Designing a minibinder against a Pirellulaceae response regulator

The target is a two-component response regulator protein from Pirellulaceae, possibly a single domain of it.

Target sequence: MQSLHVLVIEDDVDFANTLEMTLRASHHHVTVTHNWLSVMAKLRTDDFDLIVADVETPTGNGLTALEFLNQDDAVAKIEKVFVTGRDDAETMRRCREMNAAYLHKTPRVFAELDEFVRSICNTPARVHA

Starting binder sequence: QGFALAYKSFRRFSADELAQAVKLLEKLLIEGEGEISDIDNLNLSDSNKQKVKDFYRKMKAAQ

Predicted starting complex, target first:
Amino acid sequence: MQSLHVLVIEDDVDFANTLEMTLRASHHHVTVTHNWLSVMAKLRTDDFDLIVADVETPTGNGLTALEFLNQDDAVAKIEKVFVTGRDDAETMRRCREMNAAYLHKTPRVFAELDEFVRSICNTPARVHA
Amino acid sequence: QGFALAYKSFRRFSADELAQAVKLLEKLLIEGEGEISDIDNLNLSDSNKQKVKDFYRKMKAAQ
Repeated sequence: MQSLHVLVIEDDVDFANTLEMTLRASHHHVTVTHNWLSVMAKLRTDDFDLIVADVETPTGNGLTALEFLNQDDAVAKIEKVFVTGRDDAETMRRCREMNAAYLHKTPRVFAELDEFVRSICNTPARVHA
Repeated sequence: QGFALAYKSFRRFSADELAQAVKLLEKLLIEGEGEISDIDNLNLSDSNKQKVKDFYRKMKAAQ
């Protein structure tokens, strides 16, 4: 099973800890941040395979933040999944336009996240030589 | 909106400079701990210290 480097942005510390534990149980490397300033700094120092982001944070809208960060091609290439309490059509549309996955915060979301990450790990493009 | 200002303000910072600035700004803006004068203690040029102070003042004014 492939291990990913995952960057998590979630302001709710307890929810962030559960996301982290779920991902670490599947043997991924996890960096947790709680605000978009920290995300900006981490993206300059480290490489990541996946960003797990909330849309609503005290420091701003996560969709808006990633739309700005995606102007850097290295960031644009990183897989993205939004895990959010928002379920309005506009939020879902913006995720689709960014080619980001969308997961609604329900009790099932941790299992759904694990399934999504597993699908990324099974991408066949990395198998051929 | 605050993120767009941060992105523009700090885009020329090195990774190390940005890490220092962000760590202190988290304390000042999010945790509400410390003072603006703490920025003077960062290992940054005077010009880059001023950019951090200007960003902090704009964020405080918007709160």

All structures here are computed models of the binder with its target, and all binding outcomes are predictions drawn from them, not measurements.

1. The first mutant of the starting binder, which serves as the baseline, is A6W/L18E. A6, in helix 1, grazes target L37 and M40, while L18, in helix 2, rests against target M40, A41 and R44. The predicted outcome is a large loss of binding. The mutant cannot be placed reliably on the target. A carboxylate probably suits the largely nonpolar site of L18 poorly, although the tryptophan may also contribute.

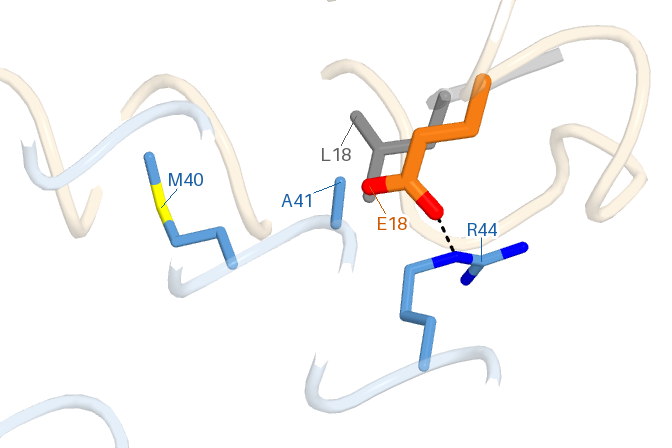
L18E beside target M40, A41 and R44, with the old side chain in gray, the new one in orange and target residues in blue. These views use one predicted model apiece and draw its polar contacts as dashes; the text counts only contacts that most of the models share.

2. F55Q replaces a helix 4 ring that lies against target L37. With it in place, the target is predicted to be engaged less well than by the baseline. Q55 makes no lasting contact, and binder A15 leaves target R44. Binder M59 now reaches L37 and binder Y7 hydrogen-bonds to target D72, but these apparently do not make up for removing an aromatic cover from the leucine.

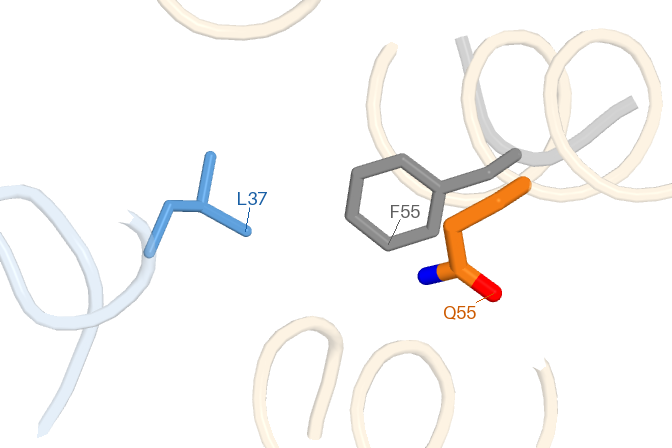
F55Q shown with target L37.

3. A6V/R11Q alters two peripheral residues: A6, near target L37 and M40, and R11, a loop residue that brushes target R44. This mutant seems, in the model, to bind far less strongly than the baseline. No dependable complex emerges, so contacts cannot explain the loss. Valine favors helices less than alanine does, and glutamine removes a charge; either could matter.

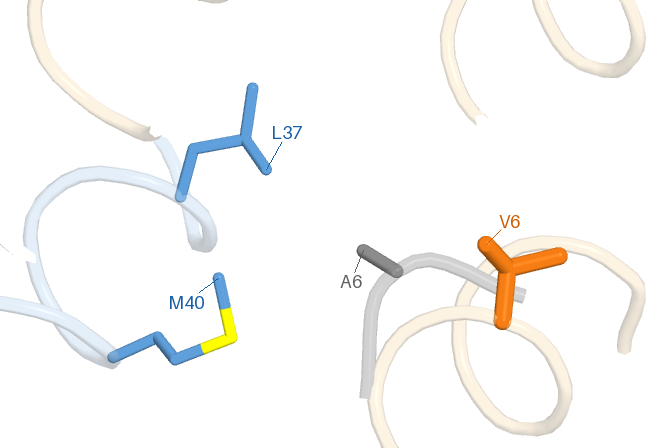
A6V shown with target L37 and M40.

4. F55Y adds a hydroxyl to the ring that meets target L37. Against the baseline, it is predicted to win on binding by a wide margin, and it becomes the new baseline. Y55 still lies against L37, and no new contact accounts for the gain. Tyrosine may keep the aromatic packing while offering a polar tip better suited to the edge of an interface.

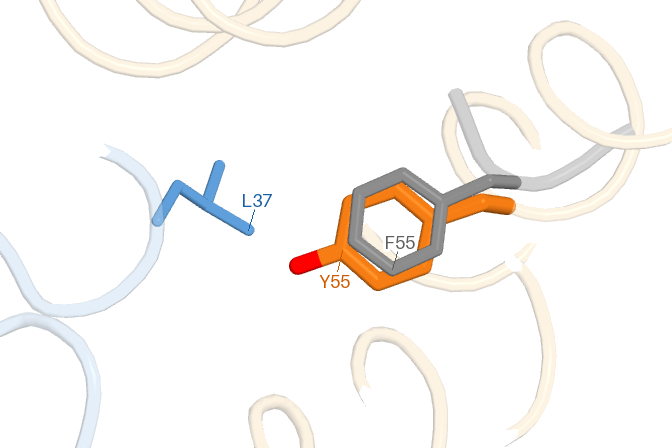
F55Y shown with target L37.

5. A6V/F10Y makes two changes in helix 1. A6 sits at the fringe of target L37 and M40, and F10 contacts target M40 and forms a backbone hydrogen bond with target R44. The computed outcome is a large loss of binding. The binding arrangement becomes uncertain. Both mutants containing A6V have now behaved this way, which casts suspicion on the valine without isolating it.

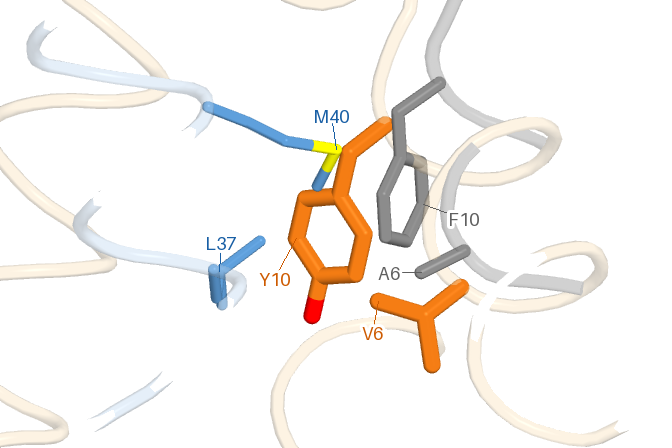
F10Y and A6V shown with target L37 and M40.

6. In Y7N/L18W, the residues replaced are Y7, which lies along target F68 and L69 from helix 1, and L18, which meets target M40, A41 and R44. With these changes, the target is expected to be engaged far less well than by the baseline. The model settles on no trustworthy placement. Asparagine probably covers too little of the hydrophobic pair, and tryptophan may overfill the leucine's site, but their effects cannot be separated.

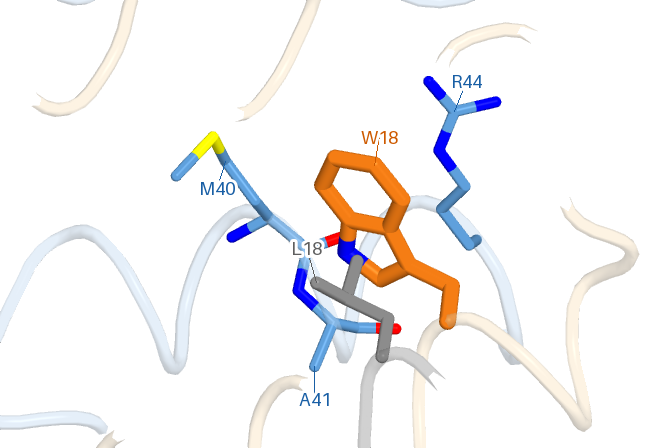
L18W shown with target M40, A41 and R44.

7. F3I/F10Y changes both phenylalanines of helix 1. F3 nestles among target W36, M40, A65, F68 and L69, while F10 meets target M40 and R44. The mutant appears in prediction to bind much less strongly than the baseline. I3 keeps W36 and A65 but loses M40, F68 and L69. Y10 preserves the old contacts, and binder A6 moves against M40. The likeliest reading is that isoleucine underfills the pocket, though a cost from Y10 is not excluded.

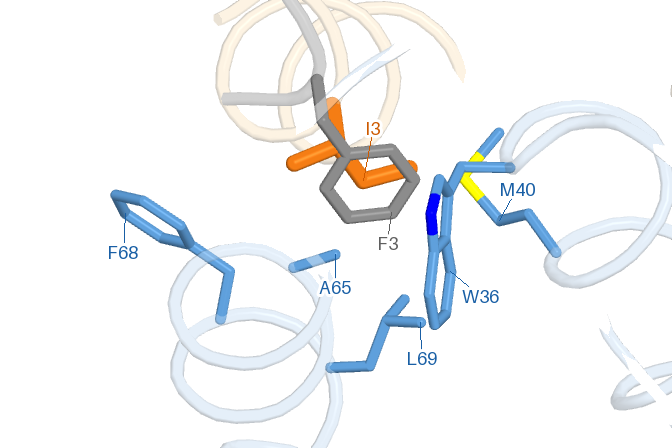
F3I among target W36, M40, A65, F68 and L69.

8. F3W/E26L replaces the pocket residue F3 together with E26 of helix 2, which hydrogen-bonds to target N35 and S38. Against the baseline, it is predicted to lose heavily on binding. Its position on the target is unresolved. The larger indole may not fit between target W36 and F68, and leucine cannot make the glutamate's side-chain hydrogen bonds; either could be responsible.

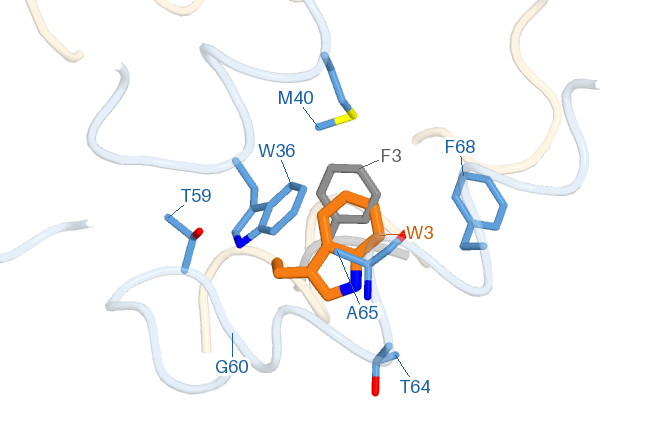
F3W shown with nearby target residues, including W36, M40, A65 and F68.

9. V22T exchanges a methyl for a hydroxyl at a helix 2 position touching target L37 and A41. The predicted outcome is a loss of binding. T22 keeps both contacts, but binder Y55 slips off L37. Since valine and threonine are nearly the same shape, the cost probably comes from placing a polar group against a nonpolar surface.

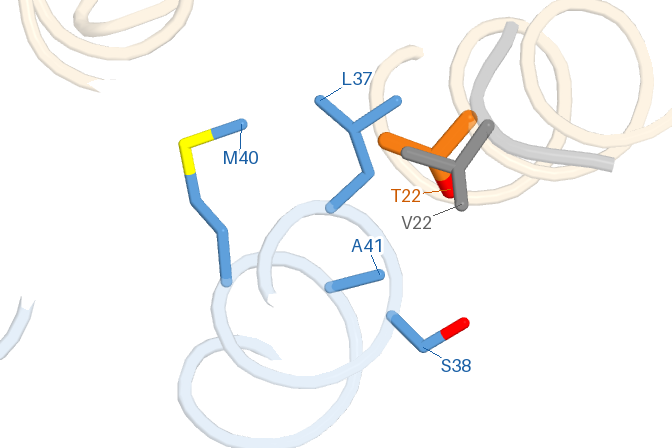
V22T shown with target L37, S38, M40 and A41.

10. Y7M/I30Q substitutes Y7, which contacts target F68 and L69, and I30, a helix 2 residue resting on target N35. With both in place, modelled engagement of the target is far poorer than for the baseline. No well-defined complex is obtained. A flexible methionine may not replace the flat ring at position 7, and glutamine gives up nonpolar packing at position 30, but neither change is tested alone.

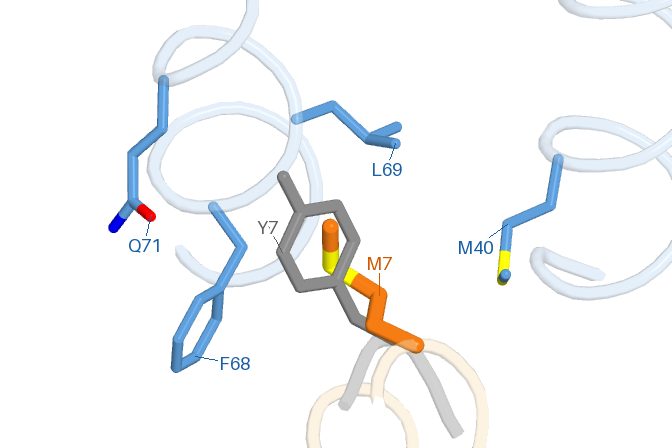
Y7M shown with target M40, F68, L69 and Q71.

11. A4P/F10L changes A4, which touches target F68 near the start of helix 1, and F10, which meets target M40 and R44. The model suggests that this mutant binds more strongly than the baseline, and both changes are carried forward. P4 reaches target T64 as well as F68, and binder K8 also meets F68. L10 keeps M40, while the backbone hydrogen bond to R44 passes from binder position 10 to R11. Proline is often comfortable in a helix's first turn, and leucine may let the helix seat differently, but the credit belongs to the pair.

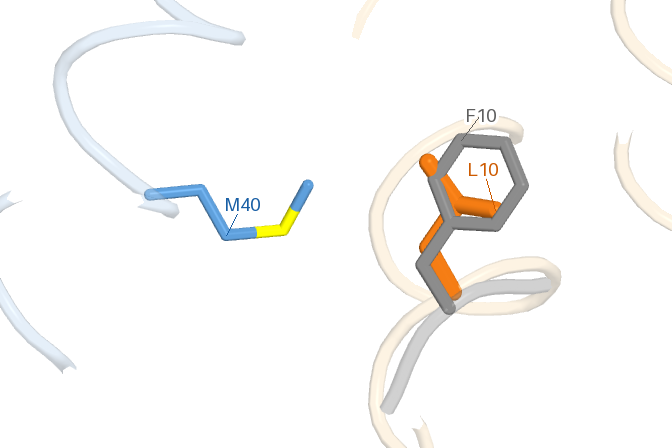
F10L shown with target M40.

12. P4F/F13M replaces the proline lying against target T64 and F68, along with F13, a loop residue that forms a backbone hydrogen bond with target R44. Against the baseline, it is expected to lose on binding by a wide margin. The model cannot position it with any certainty. Phenylalanine may crowd F68, or methionine may support the loop less well, but there are no contacts to test either idea.

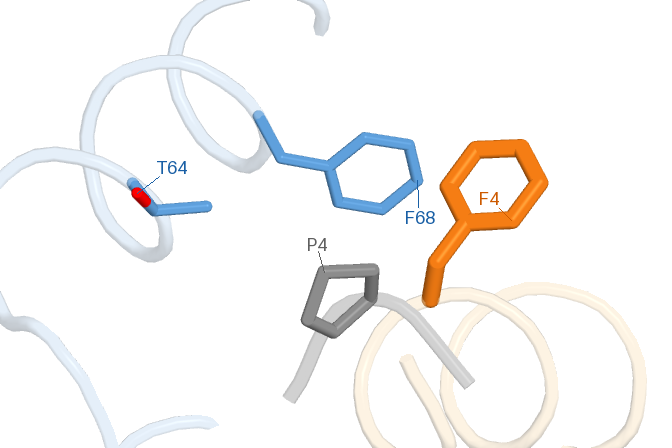
P4F shown with target T64 and F68.

13. Q50E introduces a negative charge in helix 4, at a residue that makes no persistent contact with the target. The computed outcome is no real change in binding, and the baseline keeps Q50. E50 also stays clear of the target, which probably explains why the charge matters so little.

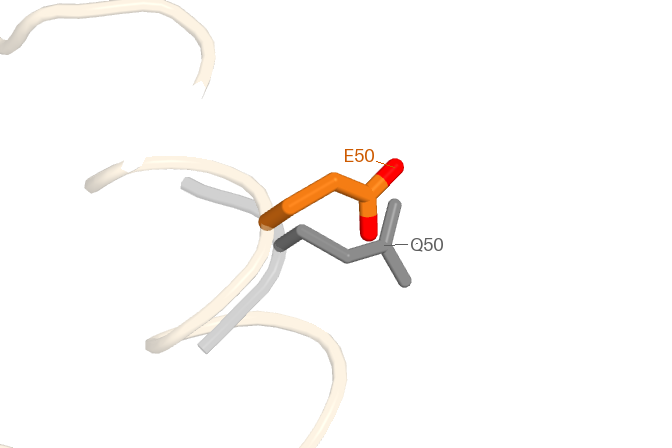
Q50E, with no target residue close enough to be drawn.

14. L18Q/A19Y alters neighbors in helix 2. L18 contacts target M40, A41 and R44, whereas A19 has no stable partner on the target. With these changes, the target is predicted to be engaged less well than by the baseline. Q18 retains only M40, and Y19 just reaches A41. Elsewhere, binder F3 loses target F68 and binder R11 loses its backbone hydrogen bond to R44. Reduced nonpolar packing at position 18 is a plausible cause, although the bulky tyrosine may also shift the binder.

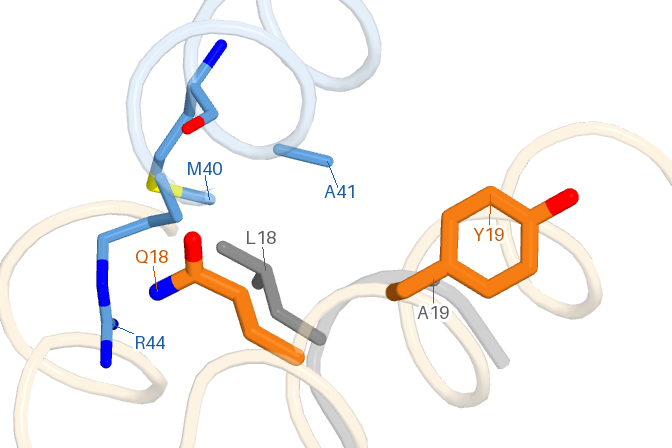
L18Q and A19Y shown with target M40, A41 and R44.

15. A6E/S14T changes A6, lightly touching target L37 and M40, and S14, a loop residue at the margin of target R44. It seems from the prediction that this mutant binds far less strongly than the baseline. No credible docked arrangement results. A charge beside two hydrophobic side chains is probably unfavorable, though an effect of threonine on the loop remains possible.

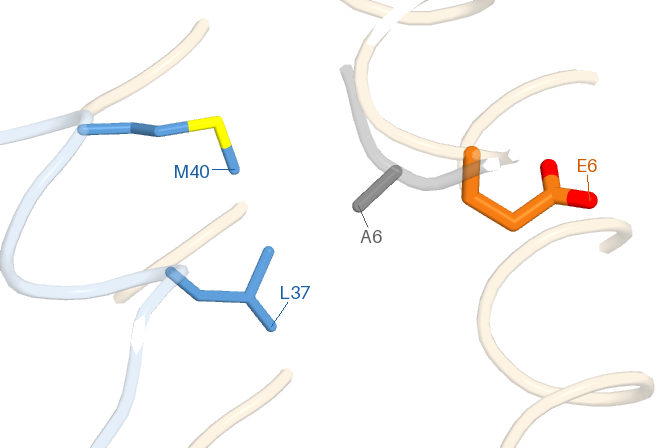
A6E shown with target L37 and M40.

16. A6F, made alone, puts a ring where alanine only skims target L37 and M40. Against the baseline, it likely loses on binding in the model. F6 does press against both residues, and binder Y7 gains M40, but binder L10 is parted from M40. The added bulk seems to displace existing packing, so closer contact at position 6 need not improve the overall fit.

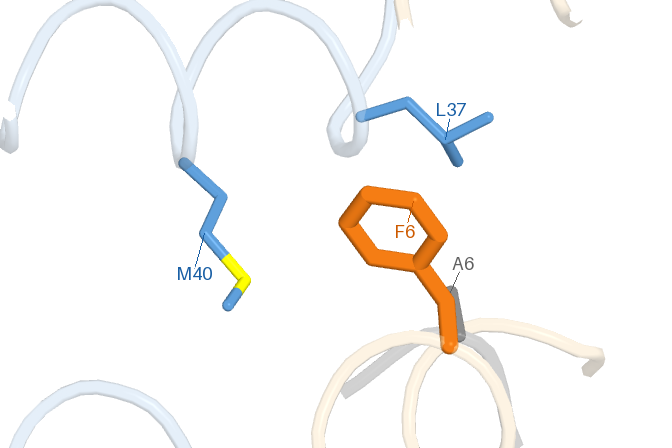
A6F shown with target L37 and M40.

17. A15L/Y55R replaces A15, which borders target R44 and T45 from helix 2, and Y55, which in this baseline only grazes target L37. The predicted outcome is a large loss of binding. The mutant has no reliable placement. Arginine removes the ring at position 55, as the unfavorable glutamine did, and brings a charge near L37. Leucine at position 15 may add crowding of its own.

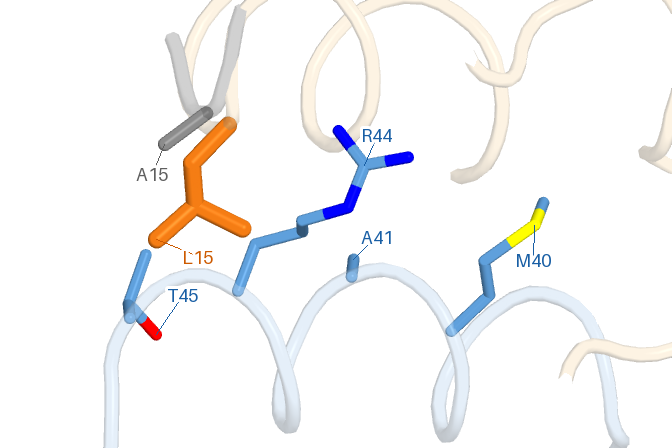
A15L, with the mutant laid onto the earlier design's pose, shown with target M40, A41, R44 and T45.

18. S14P/A19V changes S14, in the loop just before helix 2 and in slight contact with target R44, and A19, which does not consistently reach the target. With the pair in place, the target is predicted to be engaged better than by the baseline, and both changes are kept. P14 remains at the margin of R44, and V19 now brushes target A41 and T45. Such light contacts explain little. Proline may stiffen the loop and valine may fill a small gap, but neither is isolated.

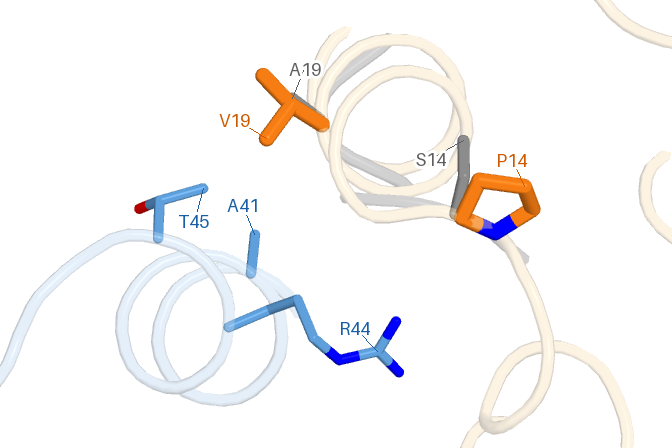
A19V and S14P shown with target A41, R44 and T45.

The best design overall is this last mutant, which carries A4P/F10L/S14P/A19V/F55Y. It is predicted to bind far better than the starting binder, and its interface is modelled with confidence.

Final binder sequence: QGFPLAYKSLRRFPADELVQAVKLLEKLLIEGEGEISDIDNLNLSDSNKQKVKDYYRKMKAAQ

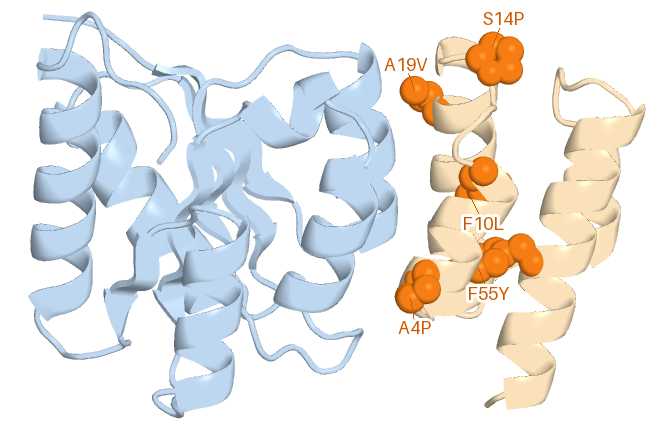
The final complex, with the target in pale blue, the binder in pale orange and the side chains that differ from the start as orange spheres.

The predictions favor a binder that covers the target's hydrophobic surface with closely fitting side chains. In helix 1, they favor phenylalanine at position 3, in the pocket of target W36, M40, A65, F68 and L69, and tyrosine at position 7, along target F68, L69 and Q71. P4 on target F68 and L10 on target M40 are favored as a pair. In helix 2, moderately sized aliphatic residues are preferred: L18 against target M40, A41 and R44, and V22 against target L37 and A41. Position 55 fares best as tyrosine, the clearest single predicted gain, although it is not among the firm contacts of the final model.

Around this core, the favored design keeps backbone hydrogen bonds from binder R11 and F13 to target R44, and from binder Q1 to target T59. Binder A15 lies against R44, while E26 hydrogen-bonds to target N35 and I30 rests beside it. P14 and V19 together are favored at the rim, and position 50 tolerates a negative charge.

The predictions disfavor added bulk at position 6, a polar group at position 22 and loss of the ring at position 55. They also argue against resizing F3, replacing Y7, or making position 18 polar or much larger, although those warnings rest on mutants with two changes each.